# Fitting a nanobody to a PRD domain-containing protein

The surface this nanobody covered was a patch of helices and adjoining loops on a PRD domain-containing protein from Paenibacillus. It mixed hydrophobic side chains with polar and charged ones.

The target sequence, possibly one domain of the full protein: MTAKITLLNDTIAMLRQHIDRGTSIAMEDGTMDELVQEAVALVESYRLAASRKVTVLGCYMLIRHAVRKHRDLALLDNEALTRSILEGDYLYGMLYRLASGRKELMLMQHLTPFYKKLQLALLEGQHPRQLMAELNEMLRLYLNKQCA

The starting nanobody, 125 residues long: AVQLQASGGGFVQPGGSLRLSCAASGFTSDIYGMGWFRQAPGKEREFVSAIILEFGITYYADSVKGRFTISRDNSKNTVYLQMNSLRAEDTATYYCAARVDSDYDSDDEEGYDYWGQGTQVTVSS

In silico complex, binder last:
């Protein structure tokens, strides 16, 4: 727990540096979320440079936050709904920028179709937790391929 | 192996400023973070500041927040500690250190794999 929370803390700090002050985005650390804990443990278990672990986990956390923003749409008035959609799209743009400057372009090749699947599933009423579990499995398959 | 060379220490009056430098050489491509620790005679070594090199994330001990600034020159693998508003309590040997993984908090000296010899900072009243 302690060593794994250190990686998550560094990752959240990195993400918070890039968030514009004009958004209502608050990057929660997710330390009590079992799927986040699983993803952190997964990334830690592979032989990657530490800075690459931060990048990969950062991409994961951005997708998680974007999915959570889109989940709440039905409960908002029109102005709040519009803001929530724009913030979710902003977070996905951050994902692209984070991944594009590094060896993680292959990760984006996997994440883009998965994100489209996630958005369709949310529109059909599928629960976000099931989608996040699928993201964890996609991450596992990706890391096995990259570290094999 | 990584070698660390710290420099920039010296004598300064209270309220003065110093800038410390730490240059890393050797197999530096795997360095995740660098930091500064200090030790006054008869006391335990304590955390001062750290930076995660690729991302520029900085950490500070409460006792130096607002007075010290850590920064880096990534192309040279050098970090700097700008120390302003110095006090007698800042008198210590300052050690730079480097770490290759993310398994420890930045303020945990057990997480640092490489250490410099230190540079003396003396703030005399």
């Amino acid at each position: 727990m302690t060593a794994k929370i250190t990686l998550l803390n560094d990752t959240i700090a990195m993400l918070r540096q890039h968030i514009d002050r004009g958004t209502s985005i608050a990057m929660e650390d997710g330390t009590m979320d079992e799927l986040v804990q699983e993803a952190v443990a997964l990334v830690e278990s592979y032989r990657l440079a530490a800075s690459r672990k931060v990048t990969v986990l950062g991409c994961y956390m951005l997708i998680r936050h974007a999915v959570r923003k889109h989940r709440d749409l039905a409960l908002l008035d029109n102005e709040a709904l519009t803001r929530s959609i724009l913030e979710g799209d902003y977070l996905y743009g951050m994902l692209y920028r984070l991944a594009s400057g590094r060896k993680e372009l292959m990760l984006m090749q996997h994440l883009t179709p998965f994100y489209k699947k996630l958005q369709l599933a949310l529109l059909e009423g599928q629960h976000p937790r099931q989608l996040m579990a699928e993201l964890n499995e996609m991450l596992r398959l990706y890391l096995n391929k990259q570290c094999a | 192996a990584v070698q660390l060379q710290a420099s920039g220490g010296g004598f300064v009056q209270p309220g003065g400023s110093l800038r410390l430098s730490c240059a890393a050489s050797g197999f530096t491509s795997d360095i995740y973070g660098m930091g500064w620790f200090r030790q006054a005679p008869g006391k335990e070594r304590e955390f001062v500041s750290a930076i995660i090199l690729e991302f520029g994330i900085t950490y500070y001990a409460d006792s130096v927040k607002g007075r010290f600034t850590i920064s880096r020159d990534n192309s040279k693998n050098t970090v700097y500690l700008q120390m302003n508003s110095l006090r007698a309590e800042d008198t210590a040997t300052y050690y730079c250190a480097a770490r290759v993984d993310s398994d420890y908090d930045s303020d945990d000296e057990e997480g640092y794999d490489y250490w410099g010899q230190g540079t003396q900072v003396t703030v005399s009243s």

The binder's CDR1 and CDR2 loops lay against target helices carrying Asp10, Met14, Ser51 and Val54, while CDR3 reached target Thr6. All structures and binding outcomes here were computed, and none was measured. Each candidate was made from the current lead, the best design so far, and compared with it.

## CDR2 on the helices, CDR3 near the target's N-terminus

The first candidate carried Phe55Val in CDR2, where the ring had rested on target Met14, Ser51 and Val54. Predicted binding was weaker, and the complex could not be modelled reliably. Valine is also hydrophobic, but was probably too short to cover this patch.

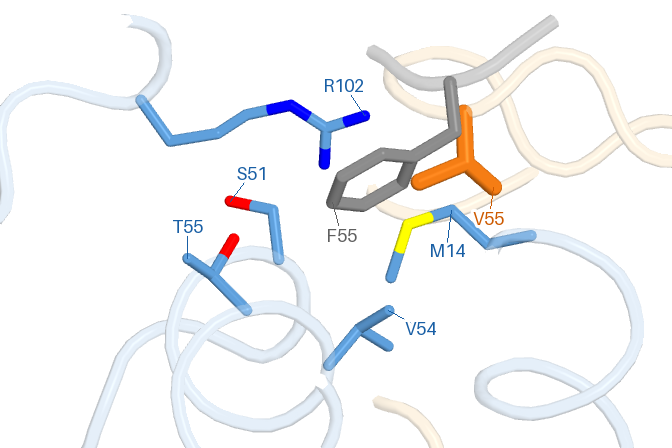
Phe55Val, with the old side chain gray, the new one orange, and target residues including Met14, Ser51 and Val54 blue. Dashes in these pictures mark polar contacts in a single prediction; the text follows the consensus of the predictions, so the two can differ.

Arg99Lys and Tyr104Lys changed two CDR3 residues that had only grazed target Thr6. The pair ranked better and became the current lead. Lys99 had no consistent partner and Lys104 still just brushed Thr6, so the contacts did not explain the gain.

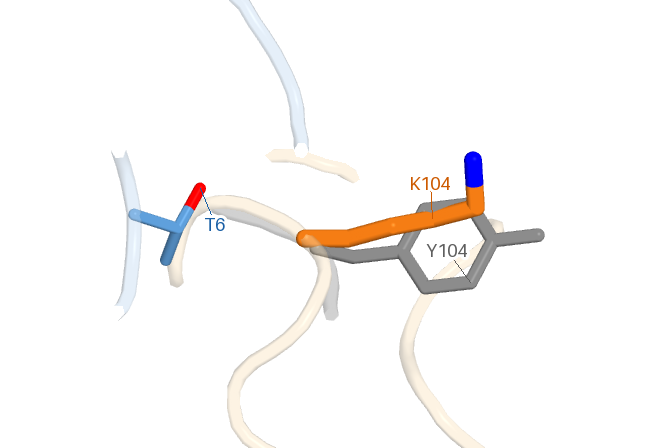
Tyr104Lys beside target Thr6.

Next came Phe55Ile with Asp105Pro. Binder Phe55 had covered target Met14, Ser51, Val54 and Arg102, and Asp105 had hydrogen-bonded to target Thr6 through both side chain and backbone. The candidate ranked far worse, with no dependable binding orientation. Losing the ring or constraining CDR3 with proline could each have been responsible.

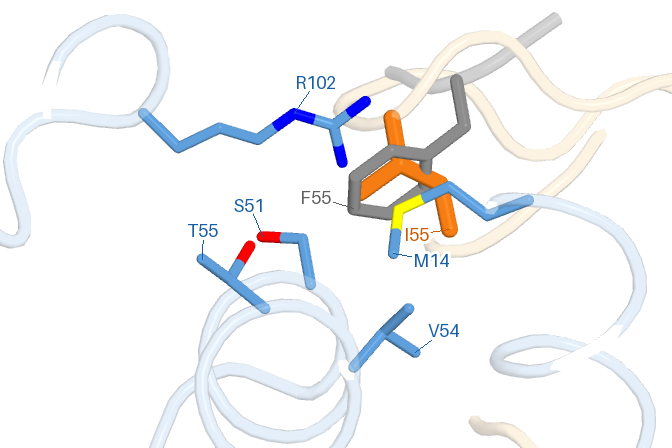
Phe55Ile among target Met14, Ser51, Val54 and Arg102.

Asp105Ser changed only the CDR3 aspartate bonded to target Thr6. The calculation favored it, and it was carried forward. Ser105 lay against target Lys4 instead, while binder Tyr32 and Ile52 gained packing against target Asp10, and binder Glu54 now hydrogen-bonded to target Ser51. Removing the charge may have let the loops settle more comfortably.

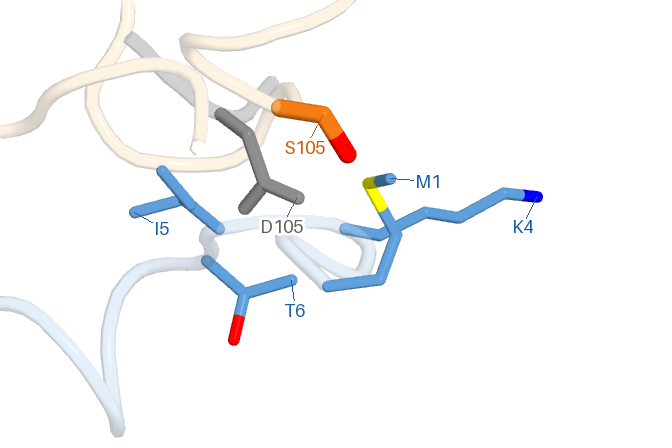
Asp105Ser near target Lys4, Ile5 and Thr6.

Asp103Gly removed a CDR3 side chain that had formed a salt bridge with target Lys53 while pressing against the like-charged target Glu44. Predicted binding was about the same, and the lead stood. Glycine hardly reached Glu44, and some contacts elsewhere disappeared. Relief from repulsion may have offset the lost attractions.

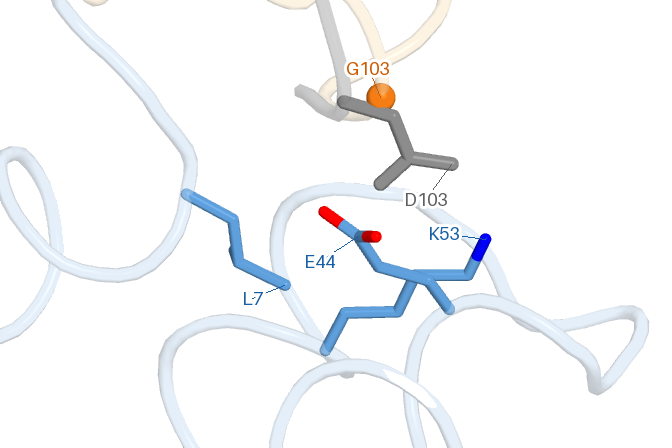
Asp103Gly with target Leu7, Glu44 and Lys53.

## Around target Asp10 and Arg102

One candidate combined Tyr32Asn, Ile52Phe, Phe55Met and Ser105Ile. In CDR1, Tyr32 had hydrogen-bonded to target Asp10, which Ile52 of CDR2 also touched. Phe55 had occupied the target's Met14 patch, and Ser105 had met target Lys4. This was expected to be a much weaker binder, and no convincing complex emerged. Losing two aromatic rings was a plausible cause, though no single substitution could be blamed.

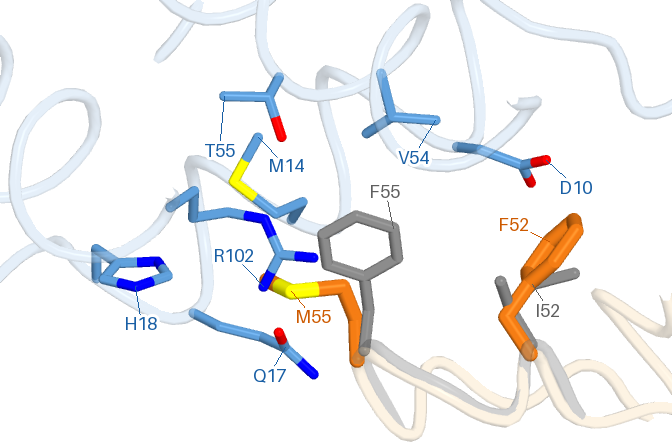
Phe55Met and Ile52Phe, overlaid on the earlier pose, near target Asp10, Met14 and Val54.

Another joined Glu54Ala in CDR2 with Ser106Asp, Glu109Asn and Tyr112Phe in CDR3. Glu54 had bonded to target Ser51 and formed a salt bridge with target Arg102, Ser106 had paired backbones with target Ile5, and the other two had lacked stable contacts. Predicted binding was stronger, making this the current lead.

The nanobody shifted on the target. The backbone of its Ala54 bonded to Arg102, Asp106 lost regular contact, and Asn109 skimmed target Ile5 and Lys53. Binder Phe112 and framework Phe47 both settled against Ile5, while binder Tyr59 took over from Tyr32 and Ile52 in packing against target Asp10. Burying Ile5 under aromatic rings may have helped, but the four substitutions could only be credited together.

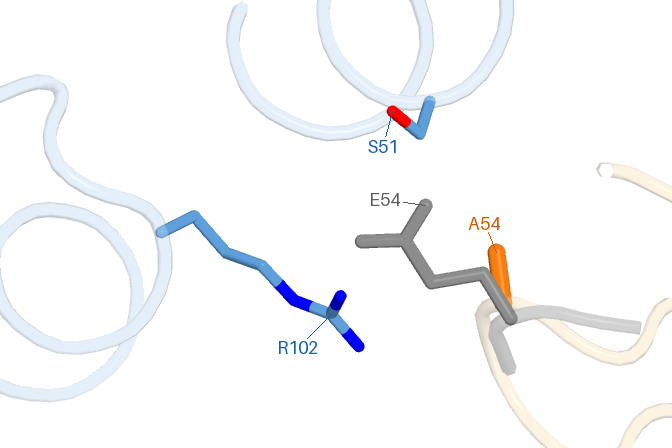
Glu54Ala beside target Ser51 and Arg102.

## The target loop leading into Ala50 and Ser51

Lys104Asn altered a CDR3 residue in glancing contact with target Arg47. The ranking hardly moved, and lysine stayed. Asparagine touched Arg47 just as lightly, suggesting a peripheral position.

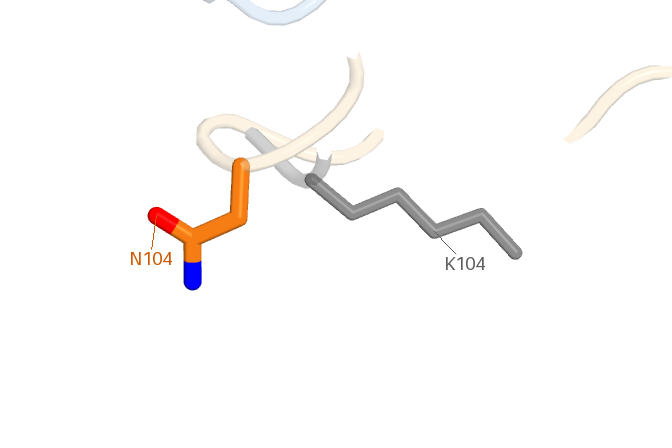
Lys104Asn, with no target residue near enough to be drawn.

Tyr32Leu and Asp101Tyr were tried together. Binder Tyr32 had bonded to target Asp10 and leaned on Ala50 and Ser51, while Asp101 in CDR3 had bonded to the backbone of those last two residues and to the serine's side chain. The calculation strongly disfavored the pair and could not place the nanobody with confidence. Leucine's side chain cannot hydrogen-bond, and tyrosine is a bulky replacement for a carboxylate at the start of a helix, so either might have disrupted the fit.

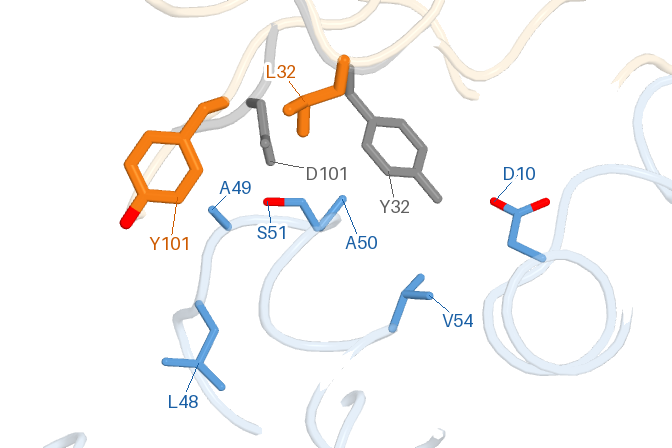
Tyr32Leu and Asp101Tyr, overlaid on the earlier pose, near target Asp10, Ala50 and Ser51.

Gly56Asp and Ser102Lys changed a CDR2 residue whose backbone had bonded to target Gln17 and a CDR3 residue that had grazed target Leu48 and Ala49. The candidate ranked about level and was not kept. Both contacts persisted, probably because neither needed a particular side chain.

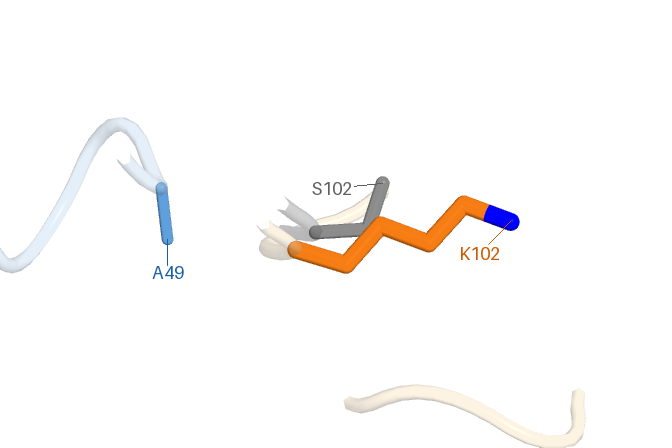
Ser102Lys beside target Ala49.

Tyr32Leu and Asp101Tyr returned alongside Val100Asp and Ser102Gly. Binder Tyr32 and Asp101 had supplied the bonds to target Asp10, Ala50 and Ser51, whereas Val100 and Ser102 had made little or no contact. Predicted binding was far weaker, again without a trustworthy complex. The shared pair was the likeliest cause, and the added CDR3 substitutions did not rescue it.

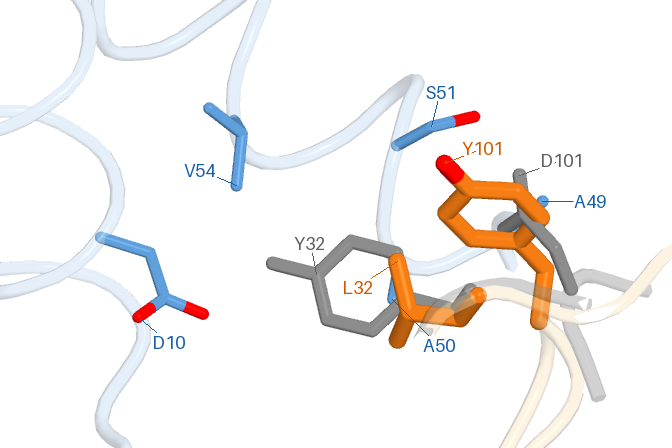
Asp101Tyr and Tyr32Leu, overlaid on the earlier pose, with target Asp10, Ala50, Ser51 and Val54.

## CDR1 and CDR2 beside target Ser51

Ala54Gln lengthened the CDR2 residue whose backbone had bonded to target Arg102. Predicted binding was essentially unchanged, so alanine remained. Glutamine kept that bond and added contact with target Ser51, apparently to little benefit.

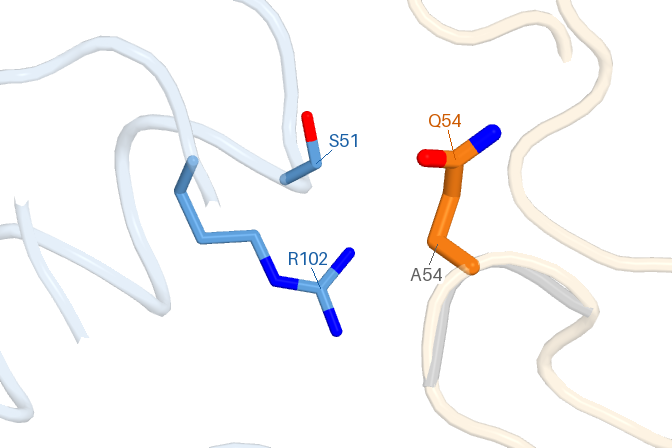
Ala54Gln with target Ser51 and Arg102.

Ala54Val with Gly56Asp changed two residues that had held target Arg102 and Gln17, respectively, through their backbones. The calculation had no clear preference, and the lead stood. Val54 touched target Ser51 but lost the Arg102 bond, while Asp56 kept the Gln17 bond. Both positions appeared tolerant.

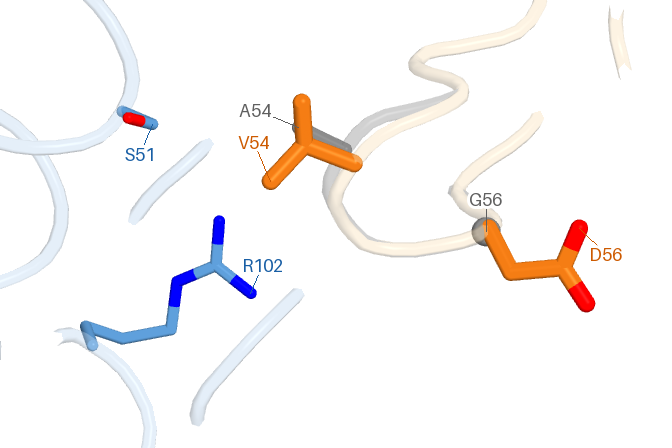
Ala54Val and Gly56Asp, shown with target Ser51 and Arg102.

Tyr32Phe and Phe55Glu altered the tyrosine bonded to target Asp10 and the ring covering target Met14 and Val54. This candidate ranked far worse, and its placement was uncertain. It both removed a hydrogen-bonding hydroxyl and brought a charge to a largely hydrophobic patch, either of which could have been costly.

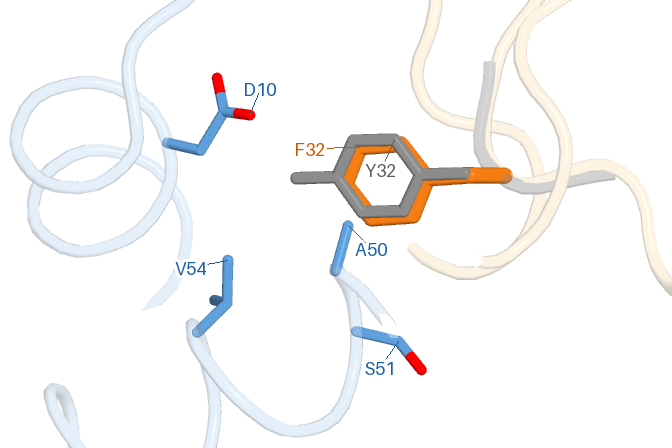
Tyr32Phe, overlaid on the earlier pose, near target Asp10, Ala50 and Ser51.

## CDR3 near target Lys53

Ser105His replaced a CDR3 serine that by now had no regular target partner. It ranked about the same and was not adopted. Histidine lay against target Lys53, and binder Phe47 traded target Ile5 for Lys4, perhaps an even exchange overall.

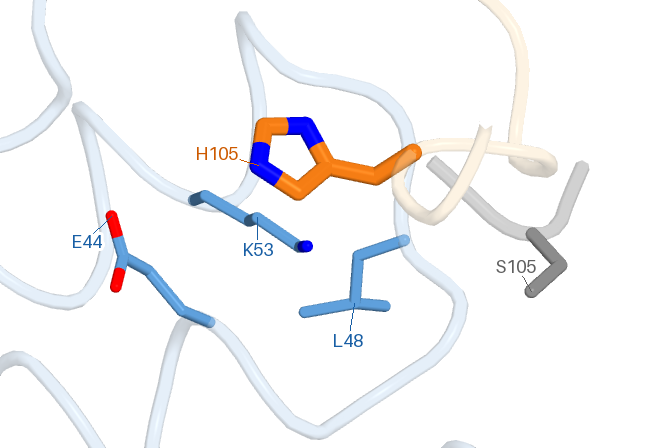
Ser105His, with the old binder overlaid on the new pose, near target Glu44, Leu48 and Lys53.

## The whole interface

The best design carried Glu54Ala, Arg99Lys, Tyr104Lys, Asp105Ser, Ser106Asp, Glu109Asn and Tyr112Phe. It ranked far better than the start, and its interface was predicted with moderate confidence.

Its sequence: AVQLQASGGGFVQPGGSLRLSCAASGFTSDIYGMGWFRQAPGKEREFVSAIILAFGITYYADSVKGRFTISRDNSKNTVYLQMNSLRAEDTATYYCAAKVDSDKSDDDNEGFDYWGQGTQVTVSS

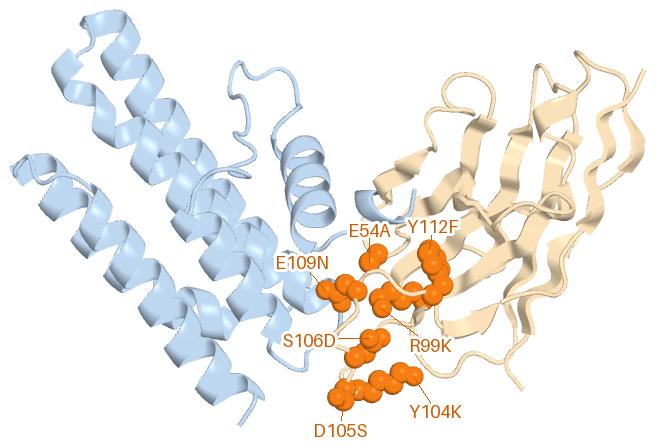
The final complex, with the target pale blue, the binder pale orange and side chains that differ from the start as orange spheres.

The predictions favored a large hydrophobic ring at binder position 55, over target Met14 and Val54. They also favored keeping Tyr32, bonded to target Asp10, and Asp101, bonded to target Ala50 and Ser51, although neither was changed alone. Binder Ile57 and Tyr59 surrounded Asp10 and framework Asp62 paired with target Lys4, but these were never varied.

At the edges, the calculation preferred serine to aspartate at binder position 105, and favored an arrangement with binder Phe47 and Phe112 against target Ile5. Binder positions 54, 56 and 102 to 104 tolerated some variety. The changes to avoid were shrinking Phe55 and, on the evidence of combined substitutions, putting a charge there or stripping the hydrogen-bonding groups from Tyr32 and Asp101.